Scientist: The target is a bacterial HTH hxlR-type domain-containing protein: MEMSDKKLIQRKEPLRAGSIVETIYGCKWSLTVYSLLRDGINRPGEMVRSVEGLSAKVLNQCLKKNVEFGILGRNTFNELPPRVEYFVTPFGEKFLKILDQIEELNDQLEREQL

The starting binder is a nanobody: QVQLVESGGGLVQAGGSLRLSCAASGFTVSRYDMAWFRRAPGKEREFVAAIDARGGIKFYTDSVKGRFTISRDHAKNTVSLQMNSLRPEDTAVYYCAAKRLGYAQRTGYDYWGQGTRVTVSA

In silico complex, binder last:
């Protein structure tokens, strides 16, 4: 096992495509947020109302991570109360297509019983 | 050879409950986004509830949240809709639907059952 000099992180094995998903899954609601955005639900209050078990606090943490990774963008409008809307960035669109391909491969494996 | 077959519809008084079931064949329900839609007389088909393939996250339209519960049973390869506190406005033909994993939960469904009728009387 090797260590990276940066942030006490050891050198890891080459990153697999699935490991990228696990990194995003540090917030378990990321895929749910992508689904809501695809349905045209782009405000945090609406997101919470649409999903069983999703709290505003957890949602906001998840949105922040996705903005930090560049998957999502955020627009803030100076209104009373302030209005915030999220969207999938061009990079995020490419990332989501890769996720779709990974899921398609998993589905093929199950059908073929590999 | 993918099939979805709904059951459990019927006549019920307002305030009552029904449980709809959707039996799937030709695919595994846990690998697909599964949903219930309904069509009331003279209206367009509308989204009711979905359960996604990845995390089993449940989505609901506002008018049924708190009253309806979607669930799935991997062992039986079924999806269910428990409908409580029924209202006359819930009267519709209810359809089970499935799609391959995607992000939209209210659109893009490729596989549909034939529907089961639910009538809620005052």

Where do they meet?

Colleague: On a mostly helical surface. The nanobody's CDR2 covers a largely hydrophobic patch around target W29, L31, L36 and V51, while CDR3 reaches target S35, R38 and D39. All three binder loops approach an acidic stretch from target D100 to E110. Numbering is sequential along each chain, with no antibody scheme. Every structure and binding effect here is predicted; none is measured.

Scientist: What does the binder edit R54L do to complex formation?

Colleague: It is predicted to be strongly disfavoured. In CDR2, R54 rests against target L31 and forms a salt bridge with target E103. Leucine is hydrophobic but has neither arginine's reach nor its charge, which may be why no reliable pose emerges.

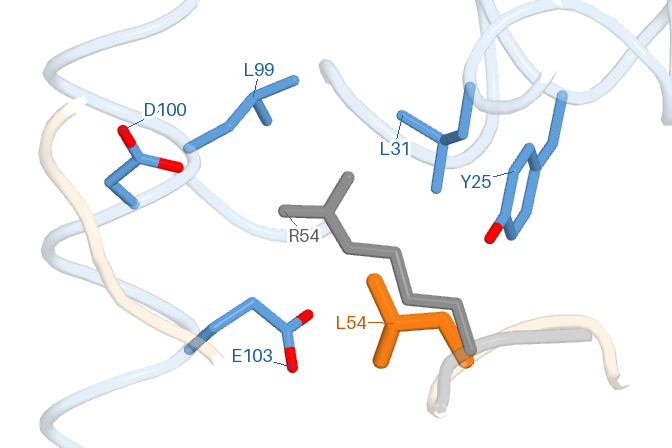
R54L overlaid on the parent pose near target L31 and E103, with the old side chain gray, the new one orange and target residues blue. Each close-up shows one of several predicted models, with close polar atoms joined by dashes; the text goes by what most predictions agree on, which may be fewer bonds.

Scientist: Is R106K a better binder than the parent sequence?

Colleague: No, it is predicted to be far worse. R106 in CDR3 lies against target D39 and hydrogen-bonds to it through the backbone. Lysine keeps the charge, yet the variant cannot be placed confidently, suggesting that arginine's flat guanidinium group matters.

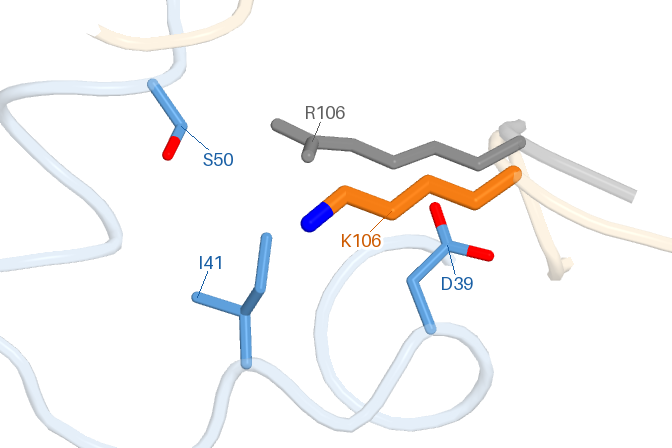
R106K beside target D39, I41 and S50.

Scientist: Is A104K an improvement?

Colleague: No, a large predicted step backward. The small A104 in CDR3 sits against target R38. Lysine would put a long, positive chain beside that positive residue, a plausible reason the binding mode becomes uncertain.

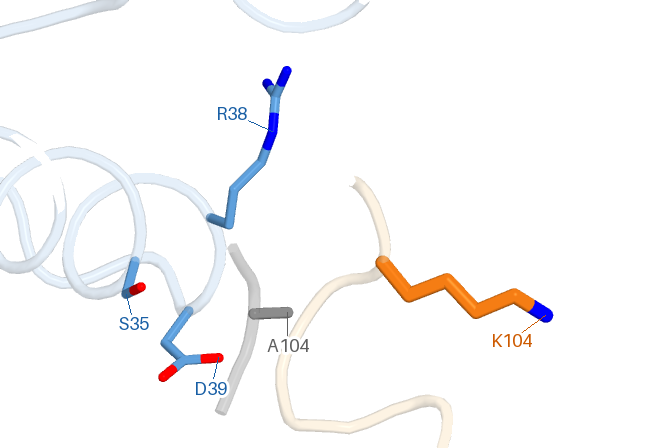
A104K on the parent pose, with target S35, R38 and D39.

Scientist: Does binding survive L101V intact?

Colleague: No, it is predicted to weaken. L101 in CDR3 only grazes target D100 and E103, so its contacts hardly explain why the variant lacks a dependable pose. Valine branches closer to the backbone and might alter the loop's shape.

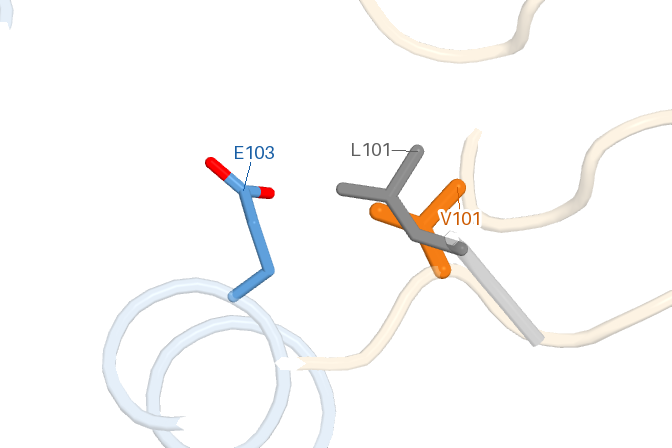
L101V on the parent pose, near target E103.

Scientist: What is the net effect of A104R?

Colleague: A large loss in predicted binding. Alanine's contact with target R38 gives way to an uncertain complex, as with lysine. Both replacements add bulk and positive charge, so these trials cannot separate crowding from repulsion.

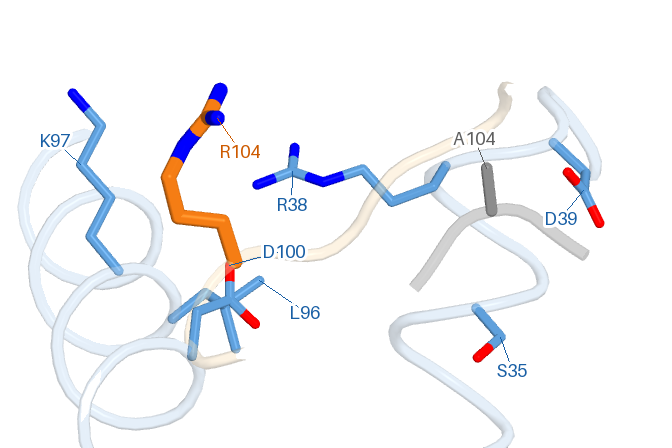
A104R on the parent pose, among target S35, R38, D39 and D100.

Scientist: How does R106Y affect complex formation?

Colleague: It is predicted to be heavily disfavoured. Tyrosine offers a flat surface, but no positive charge to complement target D39, and no convincing pose results. Flatness alone seems insufficient here.

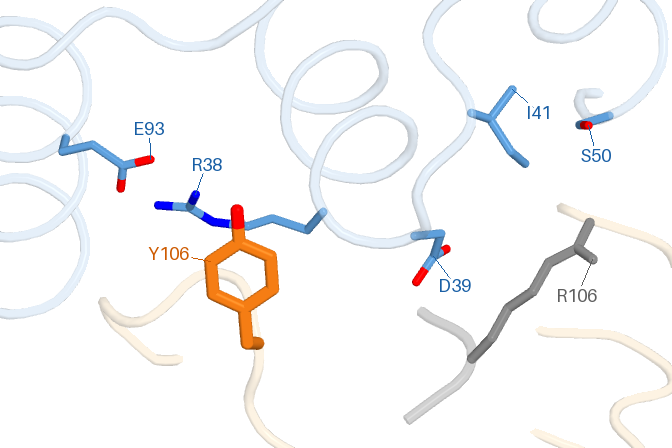
R106Y on the parent pose, near target R38, D39, I41 and S50.

Scientist: Does R100N make the better binder?

Colleague: No, a much worse one is predicted. R100 in CDR3 forms a salt bridge with target D107, although it also lies near the positive target R111. Short, neutral asparagine leaves the pose unresolved, so the bridge probably outweighs any repulsion.

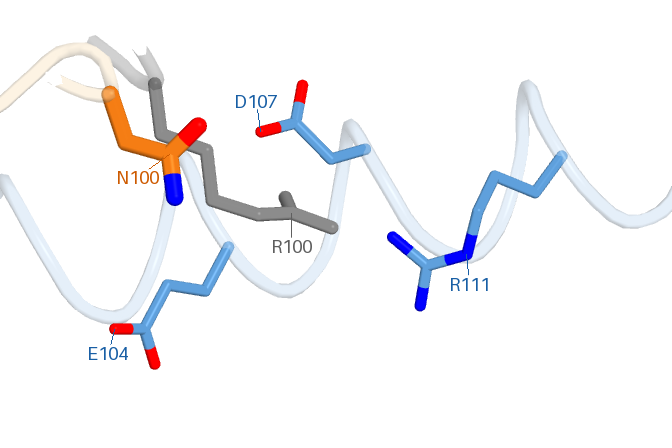
R100N with target E104, D107 and R111.

Scientist: Does R106L improve on the parent sequence?

Colleague: No, the prediction is a long step backward. Leucine is a poor chemical partner for target D39, and the variant has no trustworthy pose. Although the parent's hydrogen bond uses the backbone, the arginine side chain may hold that backbone in position.

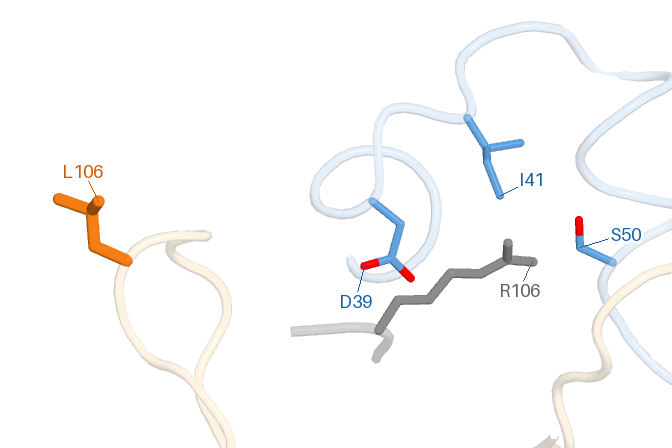
R106L on the parent pose, beside target D39, I41 and S50.

Scientist: Is binding preserved with R54S?

Colleague: No, it is expected to weaken, though less severely than with leucine. Serine is probably too short to replace arginine's contacts with target L31 and E103. Neither variant docks convincingly, so contacts cannot explain the difference between them.

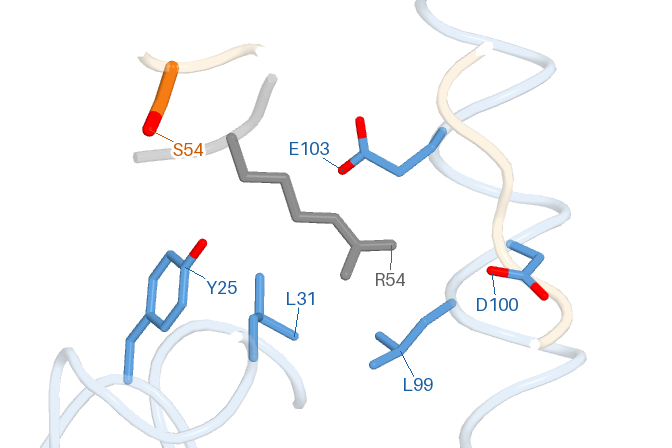
R54S on the parent pose, near target L31 and E103.

Scientist: What does F59R do to binding overall?

Colleague: It brings a predicted net loss. The F59 ring in CDR2 nestles among target T32, S35, L36 and V51. Arginine would push a charge into this fairly nonpolar patch, which may explain why no clear pose is found.

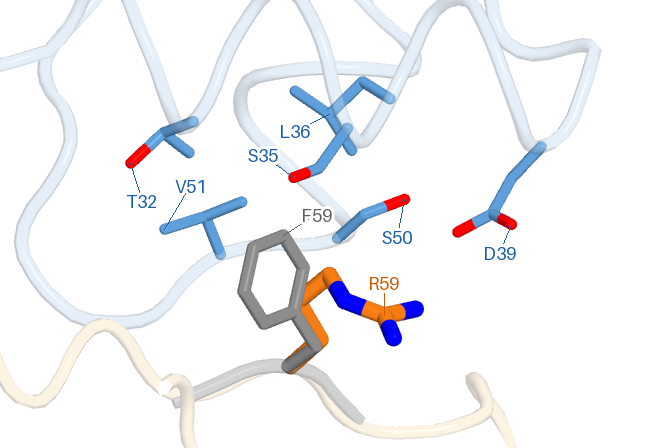
F59R on the parent pose, among target T32, S35, L36 and V51.

Scientist: What happens to complex formation with R31T?

Colleague: It is predicted to be strongly favoured, and R31T joins the parent sequence. R31 in CDR1 forms salt bridges with target E103 and E110 and touches target N106. Threonine makes no lasting contact, and binder R54 also loses its packing against target L31. Those losses do not explain the gain. Possibly R31 competes with other binder arginines for the acidic stretch.

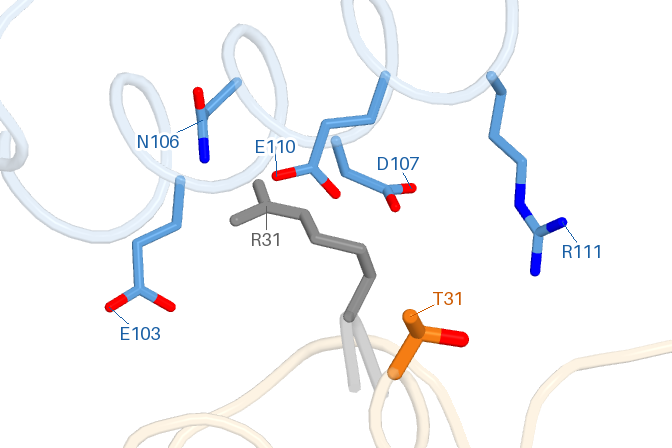
R31T with target E103, N106, D107 and E110.

Scientist: Is Y103F better than this new parent sequence?

Colleague: No, it is predicted to be comparable, so tyrosine stays. In this parent, Y103 of CDR3 contacts target L31, R38, L99 and D100, with a backbone hydrogen bond to target S35. Phenylalanine keeps all that and adds packing against target Y34 and S35. The hydroxyl appears dispensable, and the extra contacts bring no evident benefit.

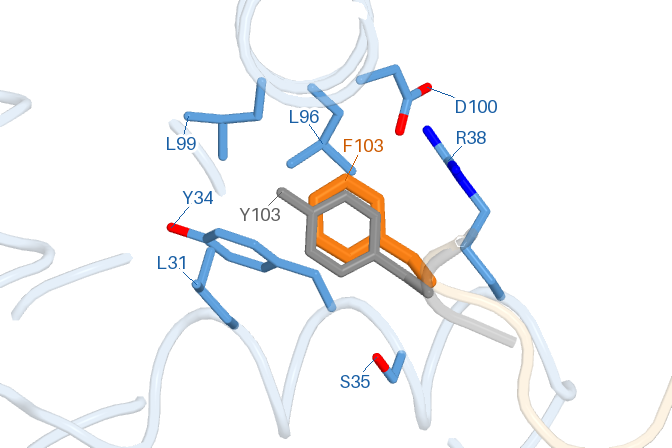
Y103F among target L31, Y34, S35, R38, L99 and D100.

Scientist: Would F27N be an improvement?

Colleague: No, a predicted step backward. Neither residue at this CDR1 position holds a steady contact with the target, and binder R106 even gains a hydrogen bond to target S50. The contacts leave the loss unexplained, though phenylalanine may support the loop from within.

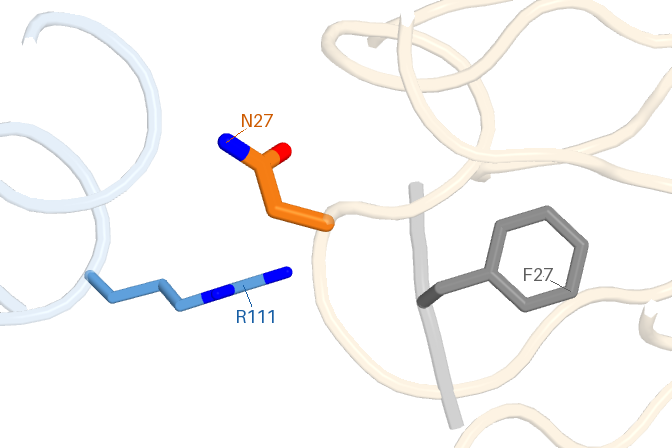
F27N with target R111.

Scientist: With T31 in place, does binding survive R106K?

Colleague: No, predicted binding again weakens sharply. Arginine still lies against target D39 in the parent, while lysine again gives no reliable arrangement. The preference holds in both backgrounds.

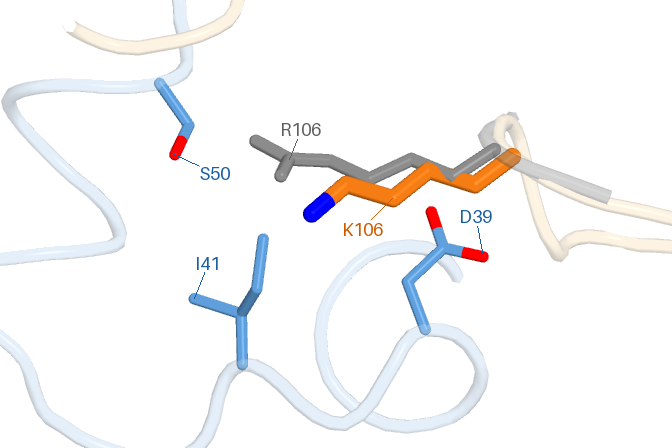
R106K near target D39, I41 and S50.

Scientist: What is the net effect of R54K?

Colleague: A large predicted loss. Arginine's salt bridge to target E103 disappears, and the lysine sits near the like-charged target R16. Binder K58 also loses the salt bridge it makes with target E52 in this parent. Taken with leucine and serine, this suggests the position needs arginine's reach and shape, beyond charge alone.

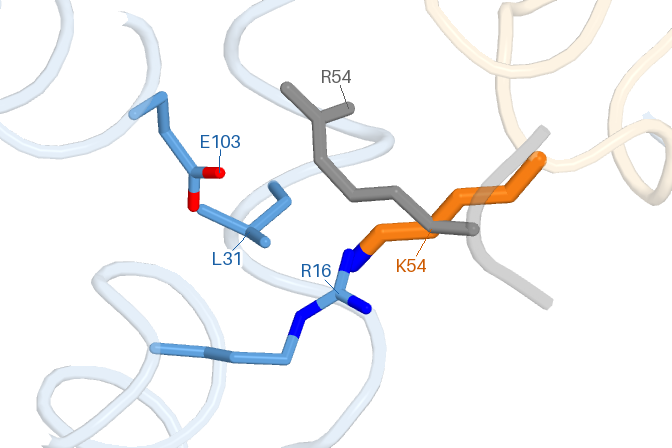
R54K with target R16, L31 and E103.

Scientist: How does complex formation respond to Y103S?

Colleague: It is predicted to be strongly disfavoured. Serine removes the ring that lies against target L31, R38, L99 and D100, and the pose becomes doubtful. Since phenylalanine is tolerated, the likely problem is lost hydrophobic bulk.

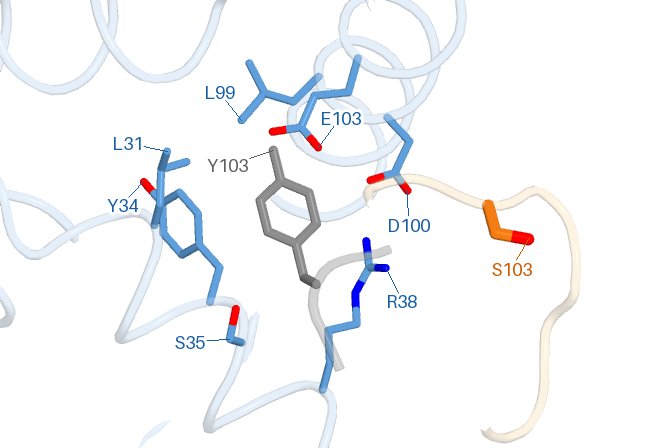
Y103S on the parent pose, among target L31, S35, R38, L99 and D100.

Scientist: Is the K58E variant the better binder?

Colleague: No, it is predicted to be far worse. K58 in CDR2 engages target E52 through packing, a salt bridge and a hydrogen bond between their backbones. Glutamate would set two negative charges together, probably explaining the lack of a credible pose.

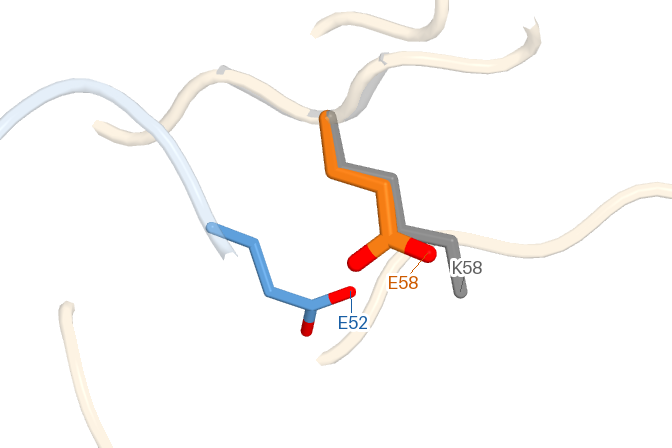
K58E on the parent pose, beside target E52.

Scientist: Is Y103L an improvement on the parent sequence?

Colleague: Yes, a predicted improvement, and it is carried forward. Leucine keeps the backbone hydrogen bond to target S35 but gives up the ring's packing, while binder R54 regains its contact with target L31. Perhaps leucine supplies the hydrophobic bulk that serine lacks while leaving its neighbours more room than either ring does.

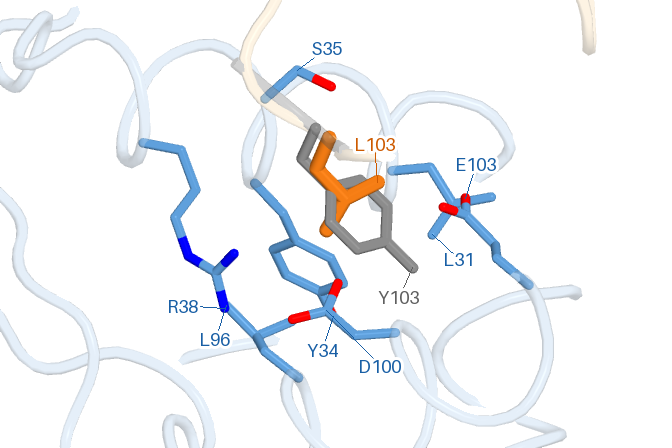
Y103L among target L31, Y34, S35, R38 and D100.

Scientist: Does binding come through G102Y intact?

Colleague: No, it is predicted to weaken greatly. G102 in CDR3 makes a backbone hydrogen bond to target E103, whereas the tyrosine variant has no well-defined pose. Glycine allows close approach and unusual backbone angles, and a large ring could prevent either.

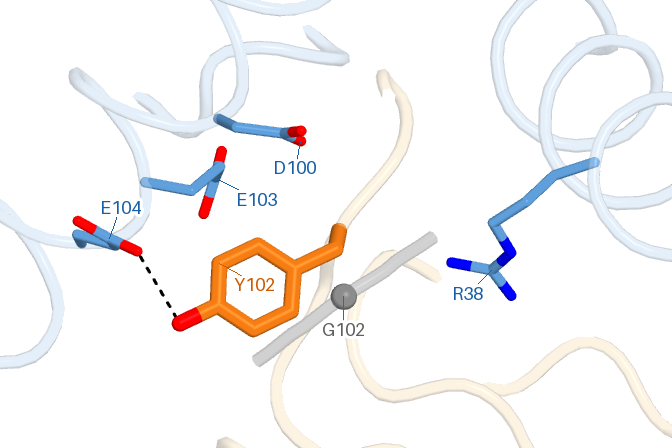
G102Y near target R38, D100, E103 and E104.

Scientist: Which design ranks best overall?

Colleague: R31T+Y103L, which has a confidently modelled interface and is predicted to bind far better than the start: QVQLVESGGGLVQAGGSLRLSCAASGFTVSTYDMAWFRRAPGKEREFVAAIDARGGIKFYTDSVKGRFTISRDHAKNTVSLQMNSLRPEDTAVYYCAAKRLGLAQRTGYDYWGQGTRVTVSA

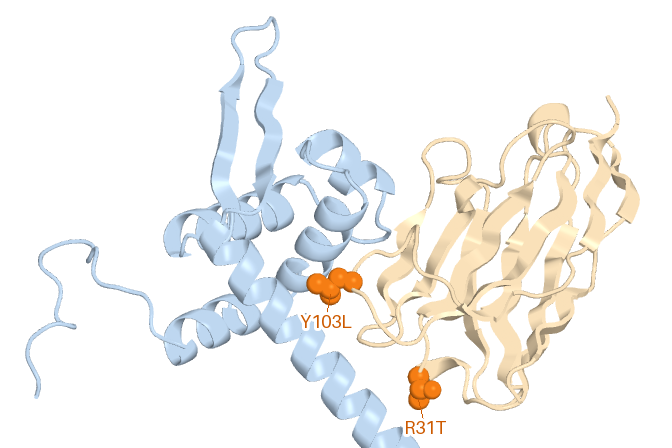
The whole final complex, with the target pale blue, the binder pale orange and the R31T+Y103L side chains as orange spheres.

Scientist: What does this target want from a binder?

Colleague: The predictions favour a hydrophobic patch flanked by well-placed positive residues. In CDR2, that means an aromatic F59 against target L36 and V51, K58 paired with target E52, and arginine at 54, although in the final model R54 only packs against target L31. Binder I57 on target W29, and framework contacts from binder Y60, D62 and K65 around target R49 and S50, extend the interface, but no trial tests them.

In CDR3, they favour R100, which in the final model bridges to target D107 and E110, and L101 along the same acidic stretch. Binder G102 and A104 are best left small, position 103 does best with a medium-sized hydrophobic leucine, and R106 suits target D39. In CDR1, they favour keeping F27 and having threonine rather than arginine at 31.

They disfavour swapping binder R54 or R106 even for lysine, reversing the charge at 58, putting arginine at 59, shrinking 103 to serine, and placing long, positive side chains beside target R38. They also warn against judging an edit by its contacts alone, since both retained edits give up direct contacts and still improve predicted binding.